Editing a nanobody against a Holliday junction resolvase

The starting design is a 113-residue nanobody set against a helix and a neighbouring strand of a Holliday junction resolvase from Lacticaseibacillus. Structures and outcomes here all come from computational prediction, and none has been tested by experiment.

Target sequence: MTQYAQRAFTGEPLEGPIDFRLKIYRPIQKAGSKALKAKKVSGEILPTVKPDLDNVYKAVSDALTGIVYVDDNQVTDLLVIKRYSDNPRVEVEIKGLE

Starting nanobody: QVQLQESGGGLVQAGGSLRLSCAASGNITSDTTFGWYRQAPGKEREFVAAIFEGDLTLYADSVKGRFTISRDNAKNTVYLQMNSLKPEDTAVYYCASDGRKYWGQGTQVTVSS

Predicted starting complex, target first:
Amino acid sequence: MTQYAQRAFTGEPLEGPIDFRLKIYRPIQKAGSKALKAKKVSGEILPTVKPDLDNVYKAVSDALTGIVYVDDNQVTDLLVIKRYSDNPRVEVEIKGLE
Amino acid sequence: QVQLQESGGGLVQAGGSLRLSCAASGNITSDTTFGWYRQAPGKEREFVAAIFEGDLTLYADSVKGRFTISRDNAKNTVYLQMNSLKPEDTAVYYCASDGRKYWGQGTQVTVSS
């Protein structure tokens, strides 16, 4: 039976396969119309600017290796997305699959 | 090669504030990632906060809204502003760079009730 377990980045590293979800929230550029900025907030317009998804994933996964999980080879399911936001940030959700 | 030195730790009452600094030297750029980690006696080291390329930040749930990571690239210094401190925040705090490849020696933070 496969189960998801959500961790708060504390305690012992997760063992076994993990689902790694990374959401990258990019700042909305100051230039542009009010309508354009609203489409970026709503997600109708998606960012096609740096940083690259794979670079952010590598940096985030390296920061959590040995802390949240033992080795990044445990990642069997990976989602990485990039969106605009009024609150630029990275969000990570890591769940054990067993 | 990167060298990291933490400072700013100390004893503080619950509800108080401290600001930790991490002076970085060596082969670093404005794109270098930095993180703060902590380890309480008898516990595993845990993630606290990180700052990535583009000044994107990530926080552990236990510190969100209370702690702020930032950096001053002109001084090659990373900061951790810690507000509303709780006794469970007591730990040695470590600065790390490049996905925990390089570590400082740690600074003690003690929060008394």

Numbering runs sequentially along each chain and follows no antibody scheme. The nanobody's CDR2 lies across both target elements: Phe52 rests on Ala59 and Val60 of the helix, Glu53 on Pro51 just before it, and Leu56, Thr57 and Leu58 follow the strand at Val90 and Val92. Thr33 in CDR1 meets the target's Ala59, while Arg100 in CDR3 reaches the end of the helix. From the framework, Tyr37 hydrogen-bonds to the backbone of the target's Ala63 and leans on Ile67, Phe47 covers Phe9 and Leu64, and Asp61 touches Ala8.

The first round pairs F52Y with R100S, and is predicted to be severely damaging. No reliable pose emerges. Tyrosine adds a hydroxyl to a ring that faced the target's nonpolar Ala59 and Val60, and serine is probably too short for arginine's hydrogen bonds to the backbone of the target's Asp62 and Thr65. Either edit, or both, could be responsible.

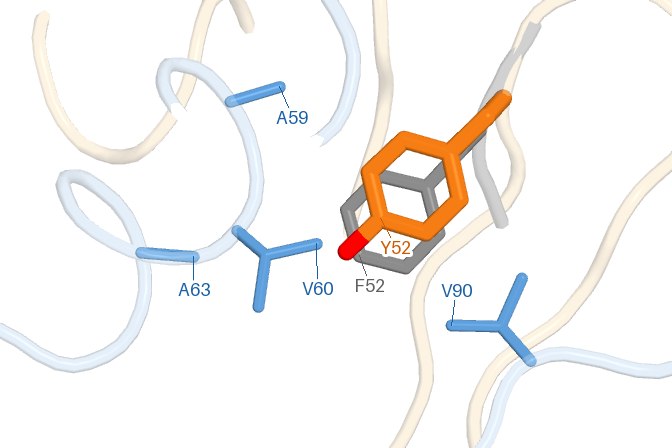
F52Y beside the target's Ala59, Val60, Ala63 and Val90, with the old side chain gray, the new one orange and target residues blue. Dashes in these pictures mark polar contacts in a single prediction; some don't hold up in repeat predictions, and the text doesn't count them.

E53M, in CDR2, is expected to reduce affinity. Glutamate rested only on the target's Pro51, whereas methionine also reaches Ile24, Arg26 and Pro27, but with the nanobody in a different pose. The extra contacts belong to another arrangement, so they cannot be read as additions to the old interface.

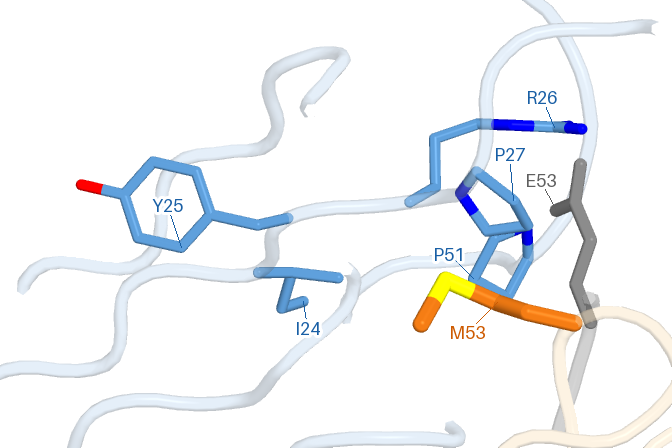
E53M near the target's Ile24, Tyr25, Arg26, Pro27 and Pro51, with the old binder laid onto the new pose.

The next edit, T57I, is predicted to be damaging. Binder Thr57 makes a main-chain hydrogen bond with the target's Val90, and isoleucine merely grazes that residue. Since the bond uses no side-chain atoms, the effect is presumably indirect, through how this stretch of CDR2 lies.

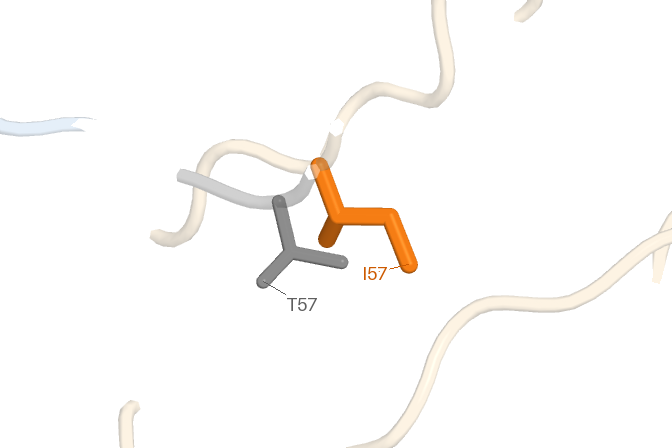
T57I, with no target residue close enough to be drawn.

With T32D in CDR1, affinity is expected to fall sharply. Binder Thr32 has no lasting contact with the target, yet aspartate leaves the complex without a dependable pose. The contacts do not explain this, though a new charge might unsettle the loop.

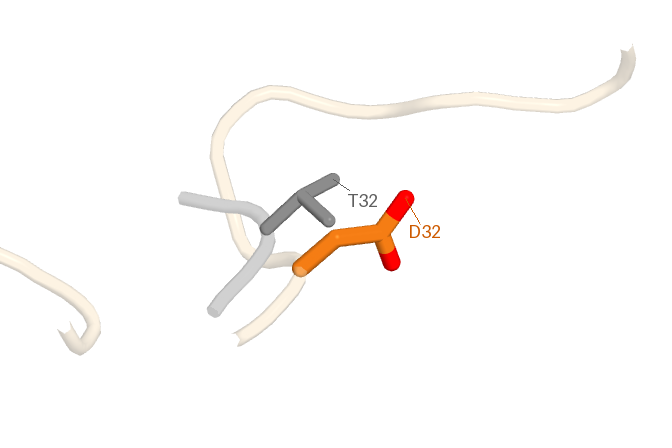
T32D, with no target residue near enough to appear.

R100K is expected to enhance affinity, and gives the best design so far. Like arginine, lysine hydrogen-bonds to the backbone of the target's Asp62 and Thr65 and lies against Ala63. Exposed carbonyls at the end of a helix are good partners for a positive group. The contacts are unchanged, so a better fit of the compact amine is only a guess.

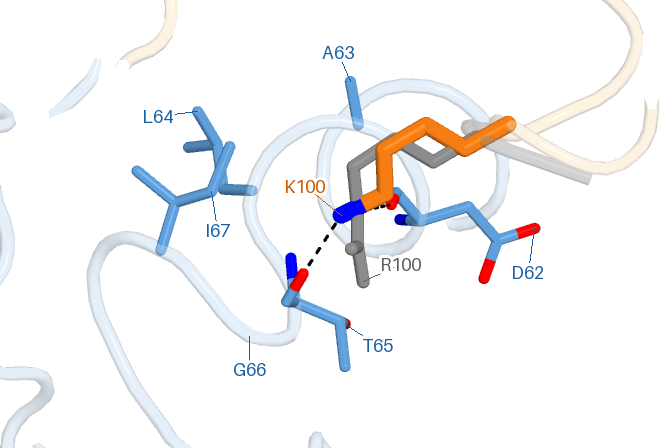
R100K beside the target's residues Asp62 through Ile67.

On that design, T33N is predicted to be advantageous, and it too is carried forward. Threonine and asparagine both just brush the target's Ala59, and binder Lys100 loses its packing against Ala63. Nothing in these contacts accounts for the gain.

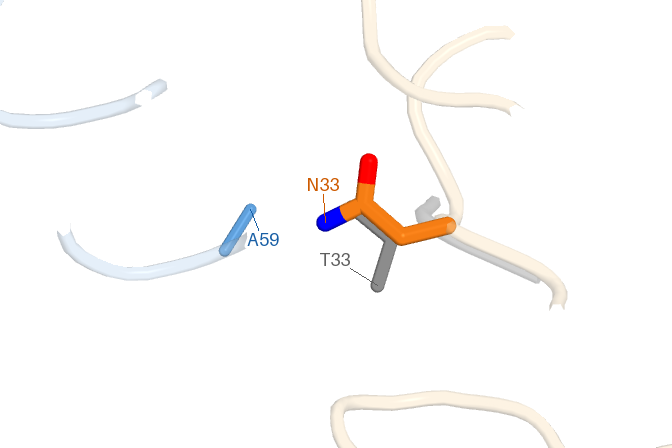
T33N next to the target's Ala59.

G99K, in CDR3, is predicted to be tolerated, with essentially no change, and is not kept. Where glycine scarcely reached the target's Asp62, lysine lies against it. The charges are complementary, but no salt bridge appears, and the added contact brings no evident benefit.

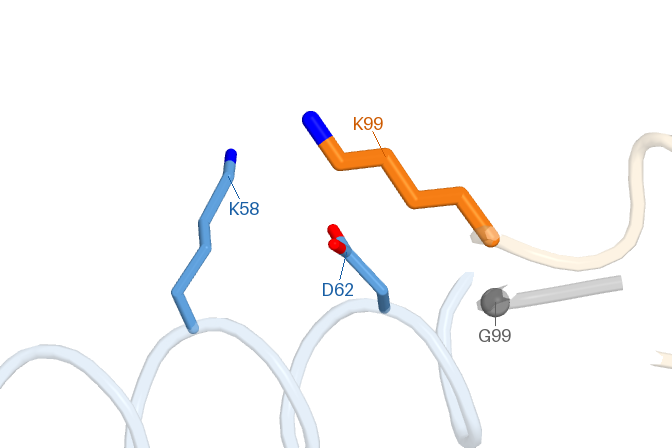
G99K with the target's Lys58 and Asp62.

Reversing a CDR2 charge with E53R is expected to reduce affinity. Arginine gives up glutamate's contact with the target's Pro51 and finds no steady replacement, perhaps because the target's Lys50 is nearby. Meanwhile binder Lys100 gains contact with Ile67 but loses a hydrogen bond to the Ala63 backbone.

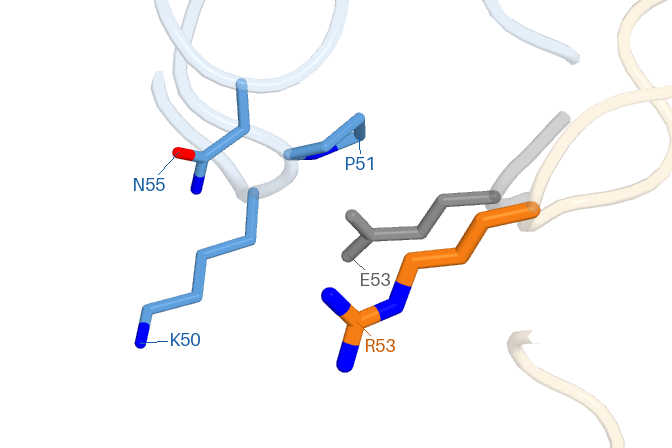
E53R near the target's Lys50, Pro51 and Asn55.

For F52M, the prediction is a loss of affinity. The phenylalanine ring covers the target's Ala59, Val60 and Ala63, and methionine holds only the first two. The pose shifts, bringing binder Phe47 onto Ala63 and letting binder Glu53 hydrogen-bond to Asn55, but the main-chain bond from Thr57 to the target's Val90 breaks. The rigid ring may help hold CDR2 in register.

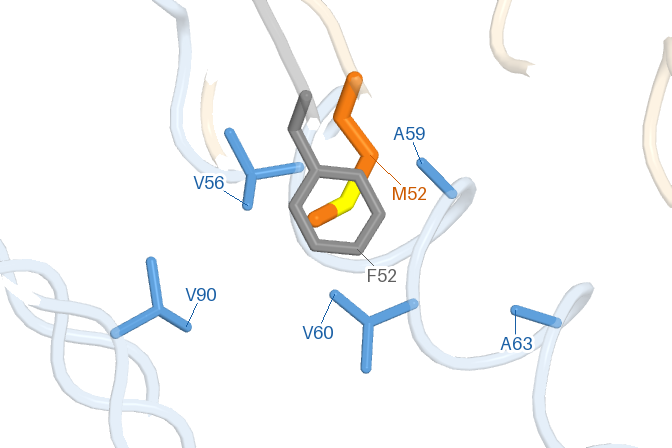
F52M among the target's Val56, Ala59, Val60, Ala63 and Val90.

N33I is predicted to be highly damaging. Asparagine's light touch on the target's Ala59 gives way to a complex with no convincing pose. Threonine, also branched, was accommodated here, so isoleucine's greater bulk or lack of polarity is the likelier trouble.

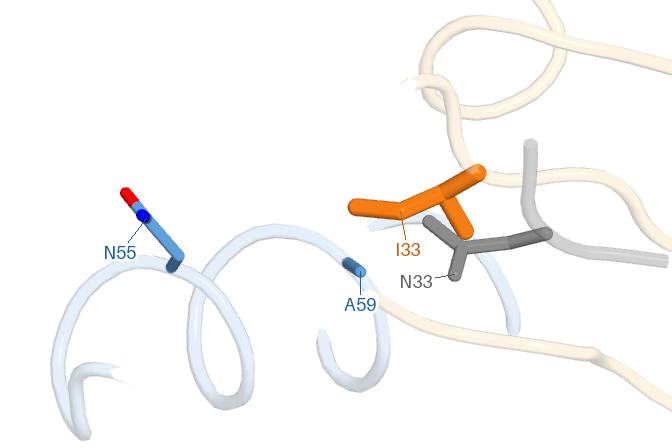
N33I beside the target's Asn55 and Ala59.

Made together, E53D and G99R are expected to reduce affinity. The shorter aspartate loses glutamate's hold on the target's Pro51. Arginine, unlike glycine, lies against the target's Asp62 and forms a salt bridge with it, but also approaches the like charge of Lys58. The two edits cannot be separated, although the salt bridge is clearly not enough to carry the pair.

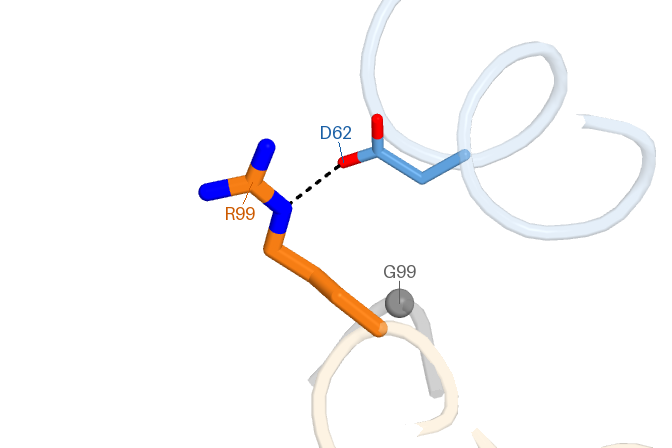
G99R with the target's Asp62.

T57S is predicted to be damaging. Serine keeps threonine's hydroxyl, yet the main-chain bond to the target's Val90 disappears, leaving glancing contacts with Arg89 and Val90. A new contact between binder Asp61 and the target's Gln6 does not compensate.

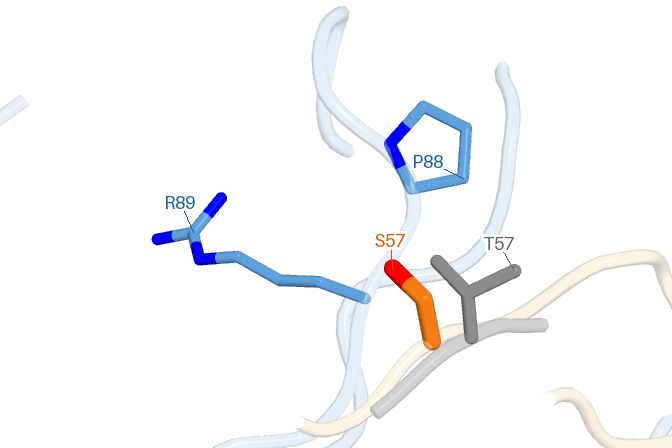
T57S near the target's Pro88 and Arg89.

At the same position, T57D is also expected to lower affinity. The bond to the target's Val90 again dwindles to a faint touch, and binder Leu58 comes off Val90, though Phe47 picks up the target's Ile67. Isoleucine keeps the branch, serine the hydroxyl and aspartate some polarity, which suggests that the backbone pairing depends on threonine's particular combination of shape and hydroxyl.

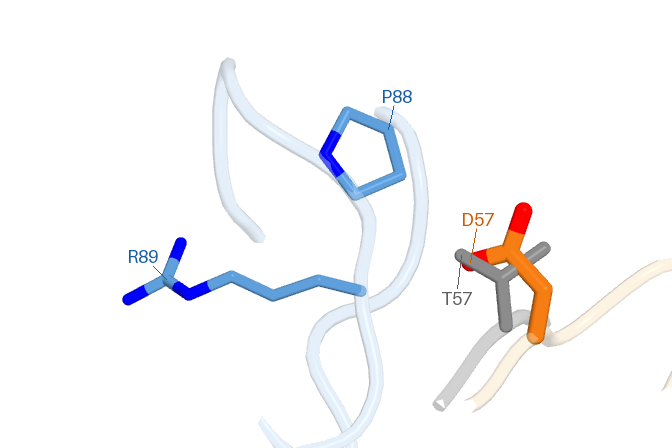
T57D near the target's Pro88 and Arg89.

G99L is expected to reduce affinity greatly. Leucine presses against the target's Lys58 and Asp62, where glycine barely reached the latter, and binder Lys100 regains contact with Ala63. Since lysine was tolerated here, the likely problem is a branched, greasy group against two charged residues, more than the loss of glycine itself.

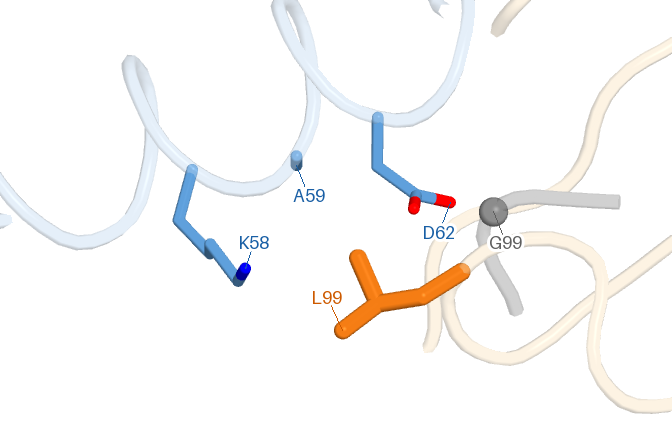
G99L beside the target's Lys58, Ala59 and Asp62.

Enlarging the CDR2 ring with F52W is predicted to be strongly damaging. Tryptophan keeps the target's Ala59 and Val60 but trades Ala63 for Val90. Binder Leu56 loses its own contact with Val90, and Glu53 leaves Pro51, so the larger ring seems to crowd out its neighbours.

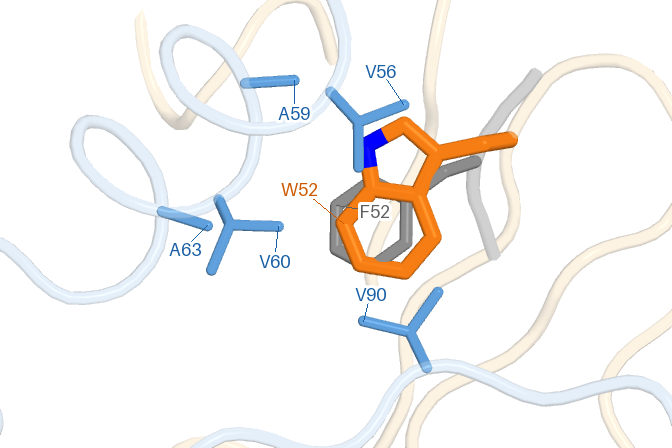
F52W among the target's Val56, Ala59, Val60, Ala63 and Val90.

The combination of E53M and D55T is expected to enhance affinity, and becomes the best design so far. Methionine extends glutamate's contact with the target's Pro51 to Asn55 and Val56. Threonine skims the target's Pro27 and Pro88, where aspartate had no steady partner. Binder Lys100 exchanges its bond to the Ala63 backbone for packing on Ile67. Removing two acids plausibly suits this largely nonpolar patch. However, E53M alone was unfavorable in the starting design and D55T is never tried alone, so the credit belongs to the pair in this background.

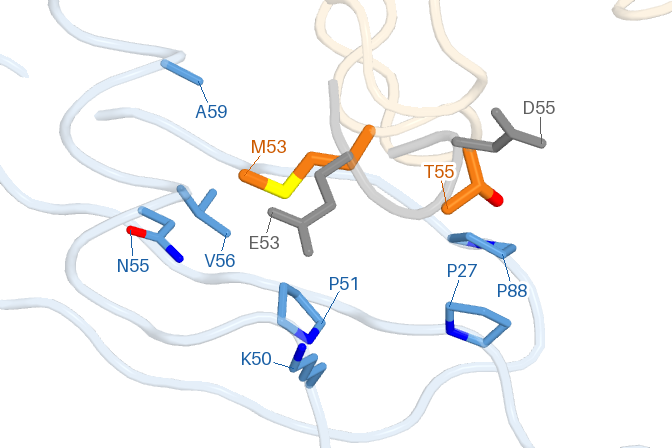
E53M and D55T with the target's Pro27, Lys50, Pro51, Asn55, Val56, Ala59 and Pro88.

G99L, tried on this new background, is predicted to be damaging. Glycine lightly touched the target's Asp62 and Ala63; leucine sits against Asp62, and binder Lys100 loses Ile67. The penalty is smaller than before, but again fits a nonpolar group poorly matched to an acidic neighbour.

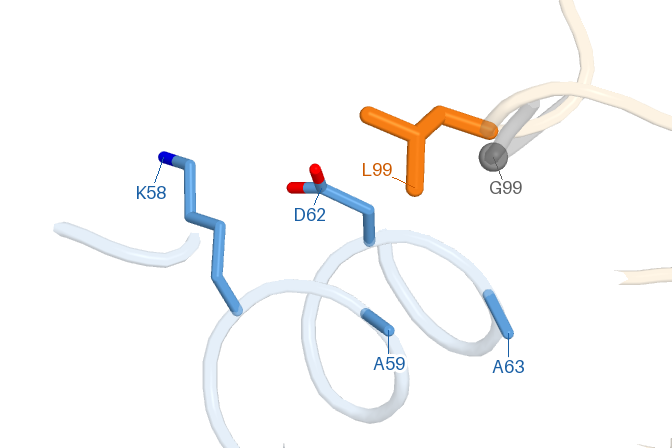
G99L beside the target's Lys58, Ala59, Asp62 and Ala63.

The best design overall carries T33N, E53M, D55T and R100K. It is predicted to be far better than the start, with a confidently modelled interface, although binder Glu44 lies near the like charge of the target's Glu12.

Final nanobody: QVQLQESGGGLVQAGGSLRLSCAASGNITSDTNFGWYRQAPGKEREFVAAIFMGTLTLYADSVKGRFTISRDNAKNTVYLQMNSLKPEDTAVYYCASDGKKYWGQGTQVTVSS

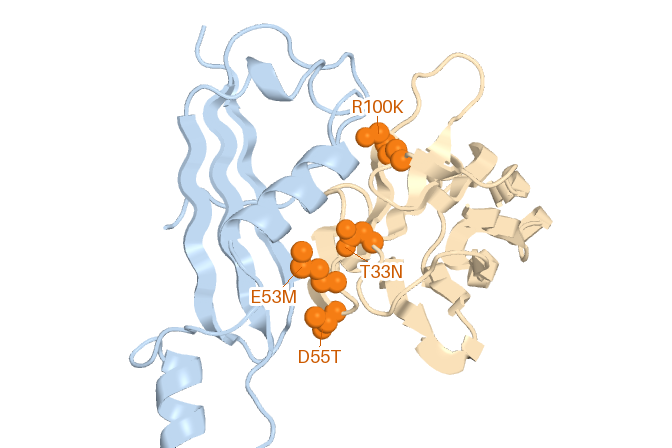
The whole final complex, with the target pale blue, the binder pale orange and the side chains that differ from the start as orange spheres.

For this target, the predictions favor a nonpolar CDR2 surface spanning helix and strand. Binder position 52 does best as phenylalanine, over the target's Ala59, Val60, Ala63 and Val90, with both methionine and tryptophan faring worse. Threonine at 57 preserves the main-chain bond to the target's Val90, flanked by leucines at 56 and 58. Methionine at 53 is favored in company with threonine at 55, covering the target's Pro51, Asn55 and Val56. Framework Tyr37 and Phe47, never varied, hold the target's Ala63, Leu64 and Ile67.

Around that core, the predictions favor lysine at binder position 100 for the backbone of the target's Asp62 and Thr65, asparagine at 33, and glycine or lysine at 99. They argue against aspartate at 32, isoleucine at 33, arginine at 53, leucine at 99 and every tested replacement of Thr57. Added contacts alone are a poor guide here, especially when they come with a changed pose or a broken pairing with the target's strand.